User: A valine on an exposed strand sits at the centre of this site on a Mop domain-containing protein from Pseudomonadota. The binder is a 79-residue minibinder.

Target: MSIQSINSRNQFRGKVREIIEGPVVSEVDVETPFGTVTSVITTRSVKELDLKPGVEVLAVVKATEVSIAKL

Starting binder: SIRAEVAQGKRELDSFLLKLLNGDYESAEGFVIPMPPNHDIVFFGIVDVAANAKSEAEKKKIIRNVRAITYNKLDSFLQ

This is the structural model for those sequences.
Amino acid sequence: MSIQSINSRNQFRGKVREIIEGPVVSEVDVETPFGTVTSVITTRSVKELDLKPGVEVLAVVKATEVSIAKL
Amino acid sequence: SIRAEVAQGKRELDSFLLKLLNGDYESAEGFVIPMPPNHDIVFFGIVDVAANAKSEAEKKKIIRNVRAITYNKLDSFLQ
């Protein structure tokens, strides 16, 4: 399935730029067409997903966190 | 100013972390720190990890580590 069939506000295709590992949590910087997303996640998750610079990822935001504002 | 945005991000983070500490997990969902011009800081799975911590001590450890790494990231915008 192409990611174009998914609401672009909820999922942002990107590439891992940098990982800063901490003992419990890590930060993962993802370059997307809409800007940079920094995700704070557990270090275990970084290892389980084998995240490294250059890996292609989807930055996913839960649908319940999407808000609508009239311009 | 970027200094004002960093200070605001820290205040919002501390409010988010207080929700986790108090067990207010539903109200903590969806927290994002938007940093201009186009840099969002998101917290993937952190609410779930805090909610499923095996003890209050473990939850506090998670919270301390989230605060430390995020403060460092926010301060990096001042460089």
């Amino acid at each position: 399935m192409s990611i174009q069939s998914i609401n672009s506000r909820n999922q942002f295709r990107g590439k891992v730029r940098e990982i800063i590992e901490g003992p419990v949590v890590s930060e993962v910087d993802v370059e997307t067409p809409f800007g940079t997303v920094t995700s704070v996640i557990t270090t275990r998750s970084v290892k389980e997903l084998d995240l490294k610079p250059g890996v292609e990822v989807l930055a996913v935001v839960k649908a319940t966190e999407v808000s609508i504002a009239k311009l | 100013s970027i200094r004002a945005e960093v200070a605001q991000g820290k205040r919002e983070l501390d409010s988010f972390l207080l929700k986790l500490l108090n067990g207010d997990y539903e109200s903590a969902e969806g927290f994002v720190i938007p940093m201009p011009p186009n840099h969002d800081i998101v917290f993937f799975g952190i609410v779930d990890v805090a909610a499923n911590a095996k003890s209050e001590a473990e939850k506090k450890k998670i919270i301390r580590n989230v605060r430390a790494i995020t403060y460092n990231k926010l301060d990096s915008f001042l460089q």

How do they meet?

Reply: All structures and binding changes here are computed predictions, not laboratory measurements. That valine is target Val40. The binder's second strand pairs with the backbone of target Thr36, Thr38 and Val40, while binder Phe43 and Ile46 cover the valine's side chain. The binder's third helix lies across target Val24 to Glu27.

User: Taking the start as the incumbent, the design to beat, what does I41S with K73Y do?

Reply: This mutant comes out far behind in the prediction. Binder Ile41 originally rests on target Thr38, and binder Lys73 forms salt bridges with target Glu27 and Asp29. The mutant cannot be placed reliably, so its contacts are unknown, and neither mutation can be blamed alone.

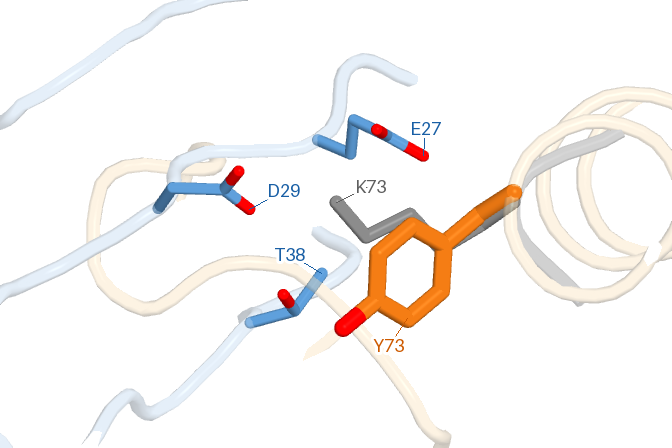
K73Y is overlaid on the earlier pose near target Glu27, Asp29 and Thr38, with the old side chain gray, the new one orange and target residues blue. Dashes in these pictures mark polar contacts in a single prediction; the discussion ignores those that don't recur across predictions.

User: What about D40I, on the pairing strand?

Reply: It is predicted to bind far better and becomes the incumbent. Binder Ile40 keeps the aspartate's backbone hydrogen bonds to target Thr36 and Thr38 and adds packing against Val37. Binder Ile69 also reaches target Val40. A nonpolar, strand-favoring side chain probably suits the neighboring valine better than a charge does.

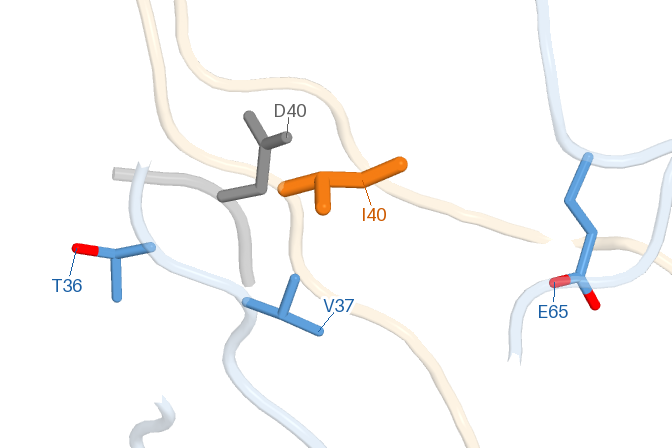
D40I is shown with target Thr36, Val37 and Glu65.

User: And F44D, further along that strand?

Reply: The predicted effect is positive, so F44D is carried forward with D40I. Either side chain touches target Ile41, and the backbone bond to target Val40 stays, while binder Glu29 loses its salt bridge to target Lys62. These contacts don't explain the gain, though shedding a bulky ring may help.

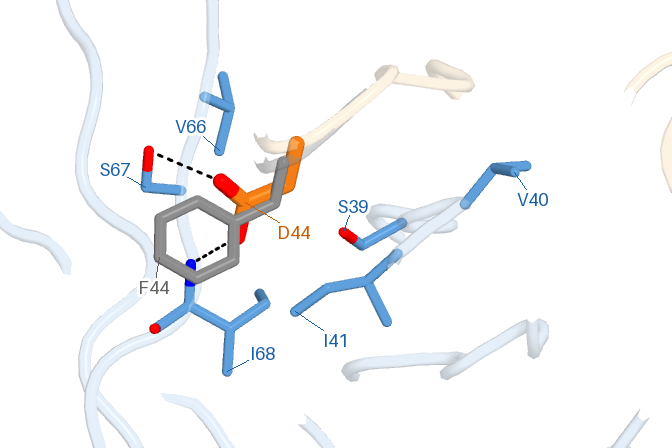
F44D appears among target Ser39, Val40, Ile41, Val66, Ser67 and Ile68.

User: How does F43A fare?

Reply: It is expected to reduce affinity. Binder Phe43 lies against target Val40, which alanine hardly reaches. Binder Phe31 picks up contact there, but binder Val42, Asp44 and Ile46 lose their packing on target Val37, Ile41 and Val40, respectively. The ring seems to help seat its neighbors.

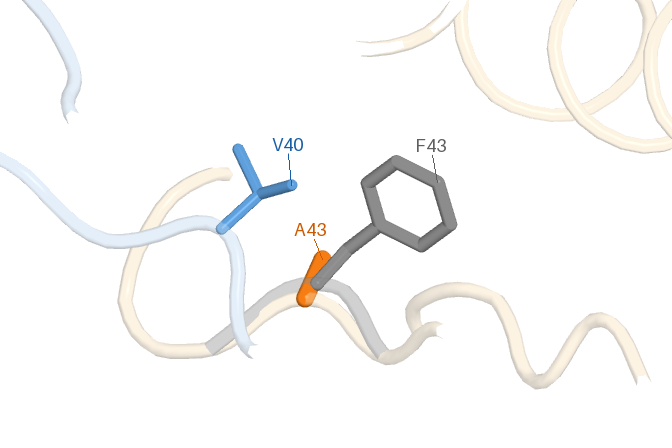
F43A is drawn beside target Val40.

User: What happens with I46V, in the second helix?

Reply: The mutant is predicted to bind worse. Binder Ile46 spans target Val40 and Ile41, whereas valine only grazes Val40. Binder Asn65 gains target Pro23, but binder Val42 and Ile69 lose target Val37 and Val40, respectively. One carbon shorter, valine probably underfills this nonpolar patch.

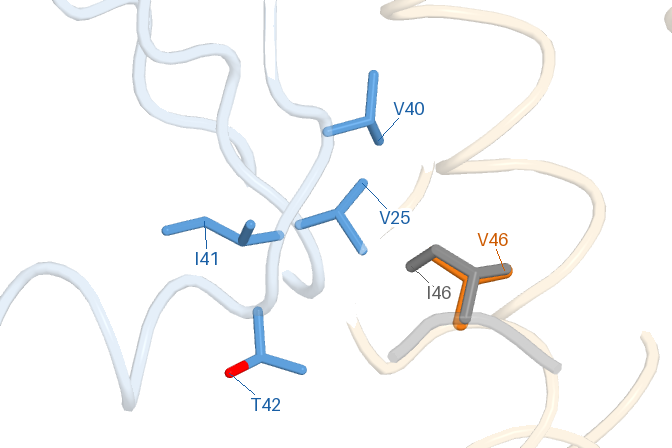
I46V is shown with target Val25, Val40, Ile41 and Thr42.

User: And K73F, in the third helix?

Reply: The predicted effect is strongly negative. Phenylalanine still touches target Glu27 and Thr38 and removes a positive charge near target Arg17, but it forms no salt bridges, and some packing on target Val37 and Val40 disappears elsewhere. A broad, rigid ring may fit this polar surface poorly.

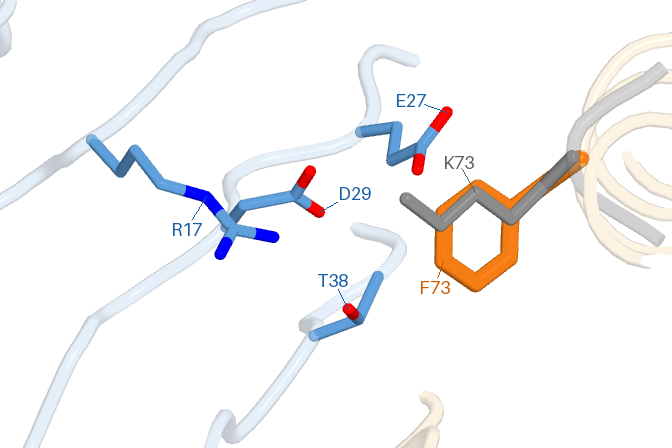
K73F appears with target Arg17, Glu27, Asp29 and Thr38.

User: What does V49N do?

Reply: Predicted binding is about the same, and the incumbent stays. Asparagine leans on target Thr42 from the second helix just as valine does, and binder Val66 gains contact with target Val40. Threonine has both a methyl and a hydroxyl, which may let it accept either neighbor.

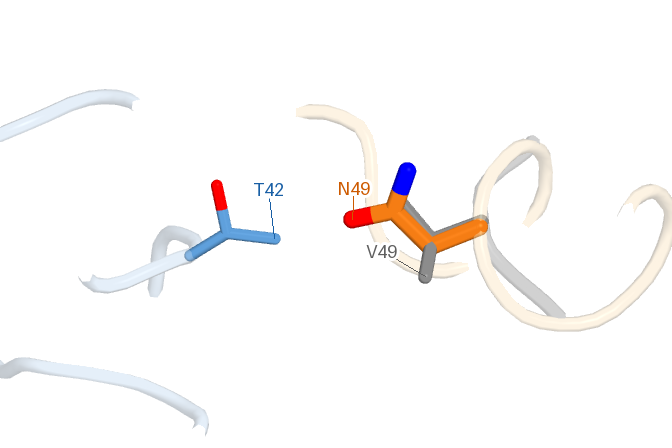
V49N is drawn beside target Thr42.

User: How about T70V?

Reply: By the model, this mutant is less likely to bind. Both side chains only brush target Val40 from the third helix, so the extra nonpolar surface finds little to cover. Binder Ile46 gains target Val25 and binder Asn65 rearranges, while packing on target Val24 and binder Ile69's contact with target Val40 are lost. No single change clearly explains the result.

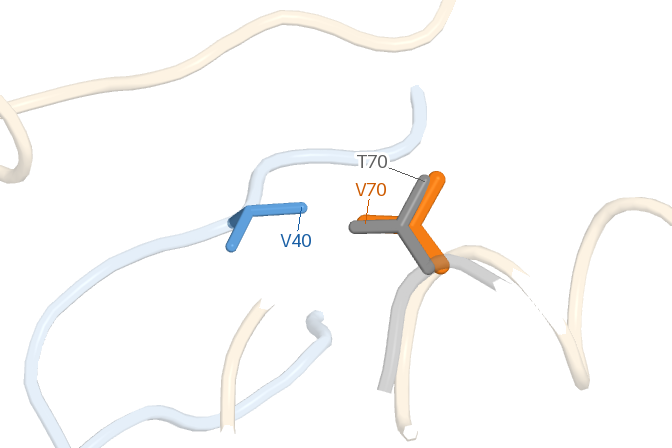
T70V is shown near target Val40.

User: What is the effect of I41H?

Reply: It is expected to reduce affinity sharply. Binder Ile41 sits against target Thr38 in the incumbent, but the mutant has no dependable bound arrangement to inspect. Together with the mutant containing I41S, this suggests that the strand needs a branched, nonpolar side chain here.

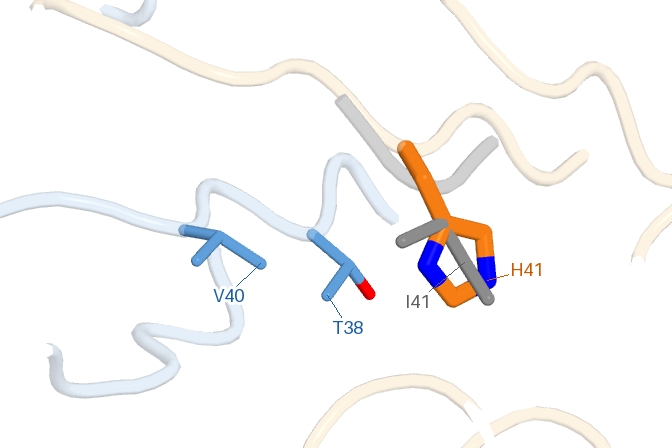
I41H appears with target Thr38 and Val40.

User: And F43I?

Reply: It falls far behind in the prediction. Isoleucine still contacts target Val40, yet binder Val42 loses target Val37 and Ser39, and binder Ile46 loses target Val40. Being nonpolar is apparently not enough. As with alanine, the surrounding packing suffers, which points to the shape of the phenyl ring.

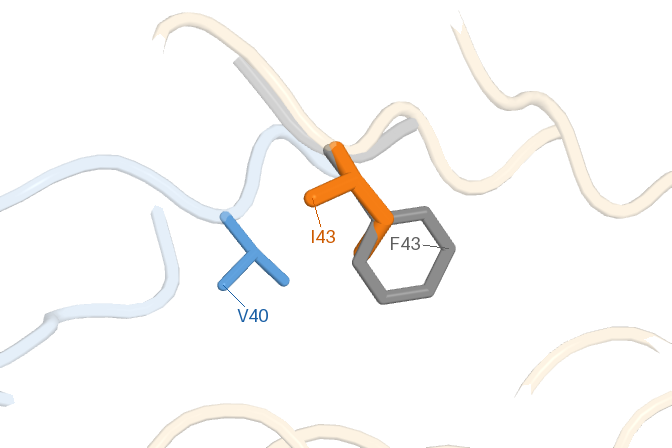
F43I is drawn beside target Val40.

User: What about F43H together with I46V?

Reply: The pair is predicted to bind much worse. The binder shifts: its His43 bonds to the backbone of target Val40 and touches Ile41, while its Val46 meets target Val25 and Ile41. Neither retains the old packing on Val40. The strand pairing appears to slip, with binder Ile41 now bonding to target Thr38 and binder Asn38 releasing target Thr36. I46V is unfavorable alone, but the histidine's share is not isolated.

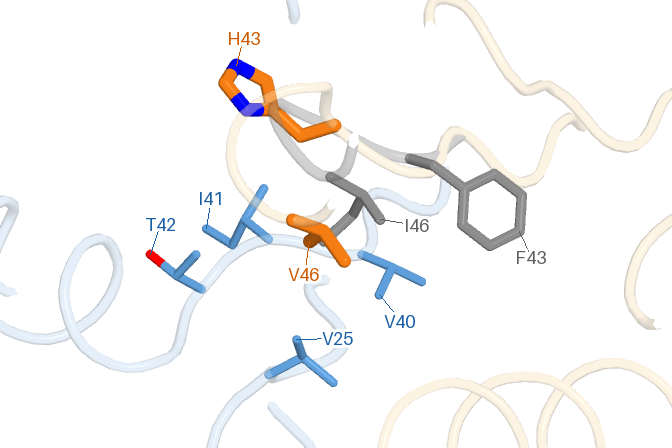
F43H and I46V are shown with target Val25, Val40, Ile41 and Thr42.

User: How does V32E with N65E compare?

Reply: This mutant comes out ahead in the prediction, and both mutations join the incumbent. In a binder loop, Val32 has no steady partner, whereas Glu32 touches target Ala63. Binder Asn65 contacts only target Val24, while the glutamate lies along Pro23, Val24 and Val25 and hydrogen-bonds to the backbone of both valines. Binder Val42 and Ile46 gain target Val61 and Val25, respectively, though binder Lys61 and Ile69 lose some packing. A carboxylate suits exposed backbone NH groups, a plausible source of the gain, but neither mutation can take sole credit.

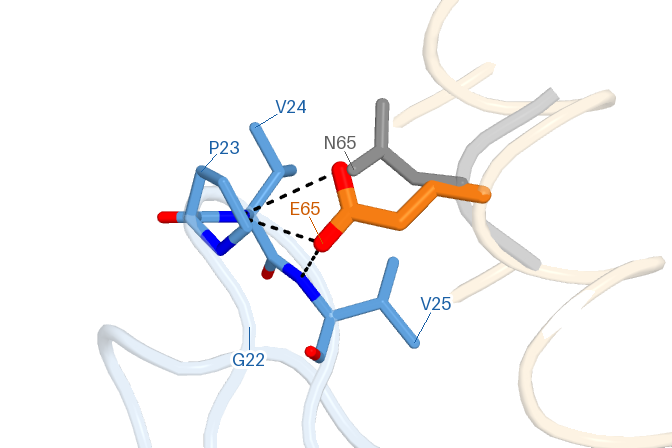
N65E appears with target Gly22, Pro23, Val24 and Val25.

User: What does I46Q do?

Reply: Its predicted effect is large and negative. Binder Ile46 nestles among target Val25, Val40 and Ile41, and glutamine trades all that for a hydrogen bond to the Val40 backbone. Binder Val49 also leaves target Thr42. The polar bond probably cannot repay the lost hydrophobic packing.

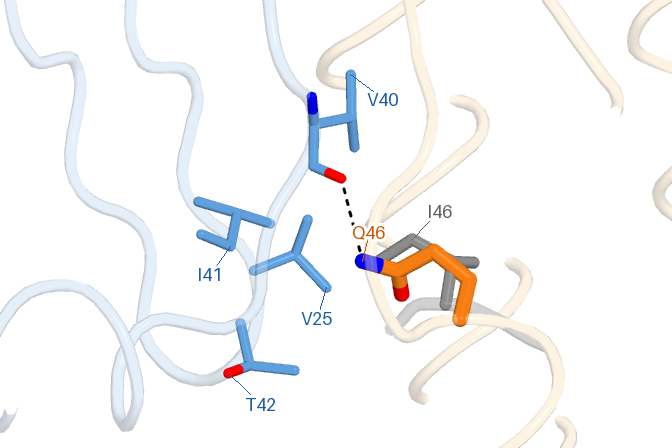
I46Q is drawn among target Val25, Val40, Ile41 and Thr42.

User: And K73I?

Reply: It comes out level in the prediction, so the incumbent keeps Lys73. Isoleucine retains packing on target Glu27 and Thr38, giving up both the salt bridge to Asp29 and the like charge near Arg17, effects that may offset each other. Some packing shifts elsewhere, and binder Asp44 gains a backbone bond to target Thr42. The charge looks dispensable in this incumbent, suggesting that phenylalanine's trouble is its shape.

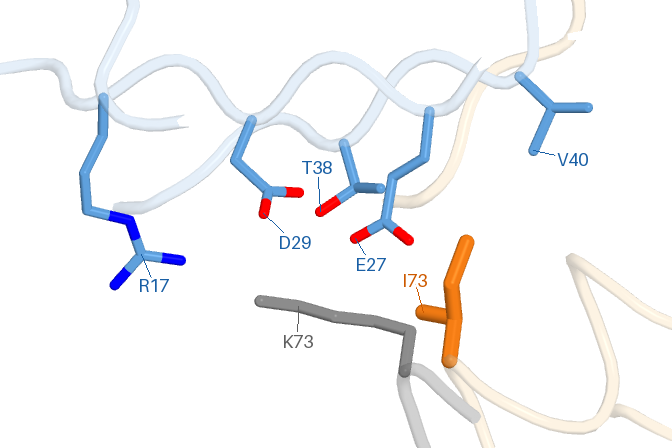
K73I is shown with target Arg17, Glu27, Asp29, Thr38 and Val40.

User: What about I69R, one helical turn away?

Reply: Expected affinity is essentially unchanged, and the mutation is not kept. Arginine preserves contact with target Ser26 and Glu27 and exchanges Val25 for Ile20, without forming a salt bridge. Its long carbon stem may stand in for isoleucine.

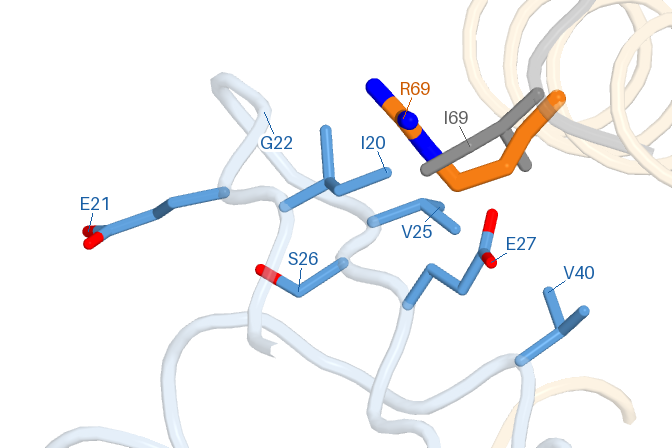
I69R appears with target Ile20, Glu21, Gly22, Val25, Ser26, Glu27 and Val40.

User: How does E32L with V42Y fare?

Reply: The model makes this mutant far less likely to bind. Binder residue 32 moves from target Ala63 to target Glu65. Binder Tyr42 keeps the valine's backbone bonds and its contacts with target Val37 and Val61 but loses Ser39, and binder Ile40 comes off target Val37. Tyrosine may crowd the paired strands, although the loop mutation could also contribute.

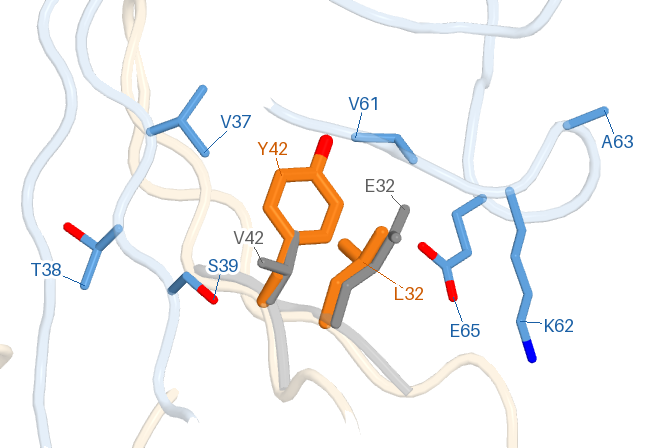
V42Y and E32L are drawn with target Val37, Thr38, Ser39, Val61, Lys62, Ala63 and Glu65.

User: And N38H with K73Q?

Reply: Together they come out behind in the prediction. Binder residue 38 keeps its backbone bond to target Thr36, and binder Gln73 still touches target Glu27 and Thr38 but lacks the Asp29 salt bridge. The third helix gains some packing, while binder Ile46 loses target Val25. Since K73I drops the same bridge without a predicted cost, that loss alone is an unconvincing explanation, and either mutation may be responsible.

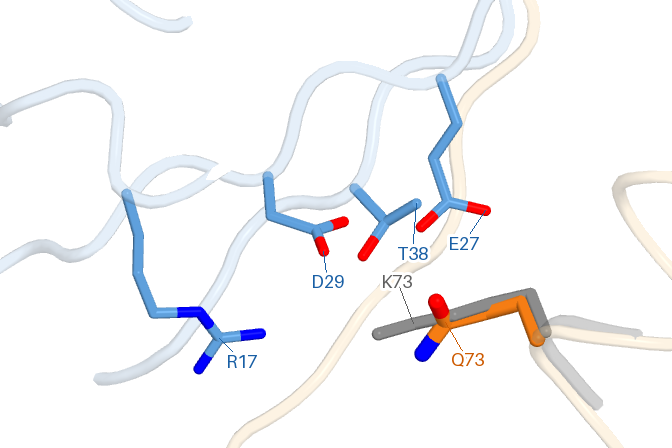
K73Q is shown with target Arg17, Glu27, Asp29 and Thr38.

User: What happens with I40F and D44F?

Reply: The combination is expected to reduce affinity. The backbone bonds persist, but binder Phe40 contacts target Val61 in place of Val37, while binder Phe44 touches target Ile41 as aspartate does. D44F reverses an earlier favorable mutation, so the loss cannot be pinned on I40F.

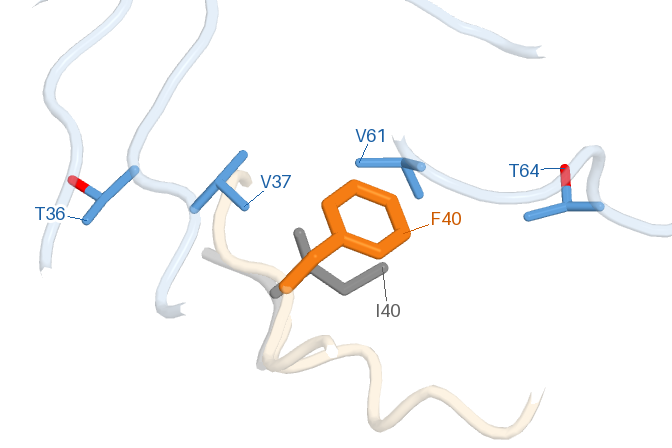
I40F appears with target Thr36, Val37, Val61 and Thr64.

User: How about D44A?

Reply: The predicted effect is neutral, and the incumbent stands. Alanine keeps the backbone bond to target Val40 and the contact with target Ile41. Binder Ile69 gains target Val40 as binder Ile46 loses target Val25. This suggests that F44D helps by removing the ring more than by adding a charge.

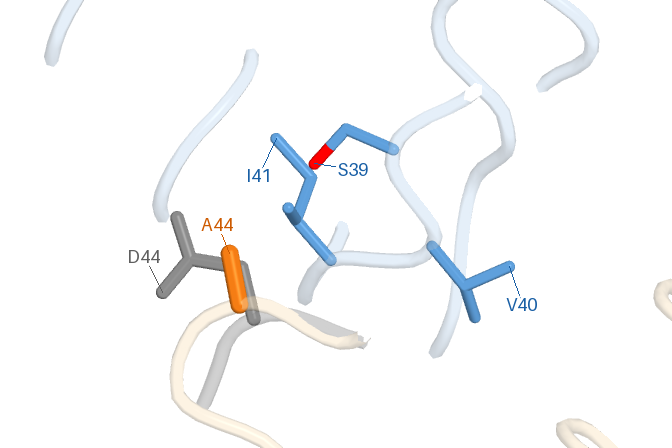
D44A is drawn with target Ser39, Val40 and Ile41.

User: Which design is best overall?

Reply: The incumbent carrying V32E, D40I, F44D and N65E. It is predicted to bind far better than the start, and its interface is modelled with confidence.

Final binder: SIRAEVAQGKRELDSFLLKLLNGDYESAEGFEIPMPPNHIIVFDGIVDVAANAKSEAEKKKIIREVRAITYNKLDSFLQ

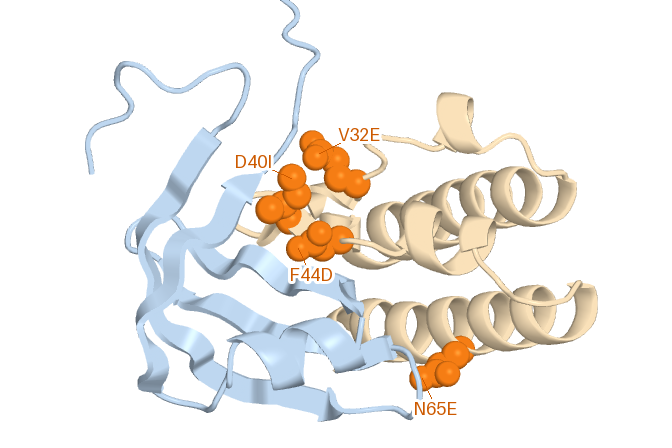
The whole complex shows the target in pale blue and the binder in pale orange, with side chains that differ from the start as orange spheres.

User: What does this target want from a binder?

Reply: The predictions favor a strand paired with target Thr36 to Val40, supported by closely fitting nonpolar side chains. On the binder, that means Ile40 and Val42 against target Val37, Ile41 against target Thr38, Phe43 over target Val40, and Ile46 filling the patch of target Val25, Val40 and Ile41. Glutamates at binder positions 32 and 65 are favored as a pair, the latter bonding to the backbone of target Val24 and Val25.

Other binder positions allow some choice: aspartate or alanine at 44, valine or asparagine at 49, isoleucine or arginine at 69, and lysine or isoleucine at 73. The predictions argue against aspartate at binder position 40, polar residues at 41, replacing the phenyl ring at 43, a shorter or polar side chain at 46, valine at 70, and aromatic rings at 44, 73 and possibly 42.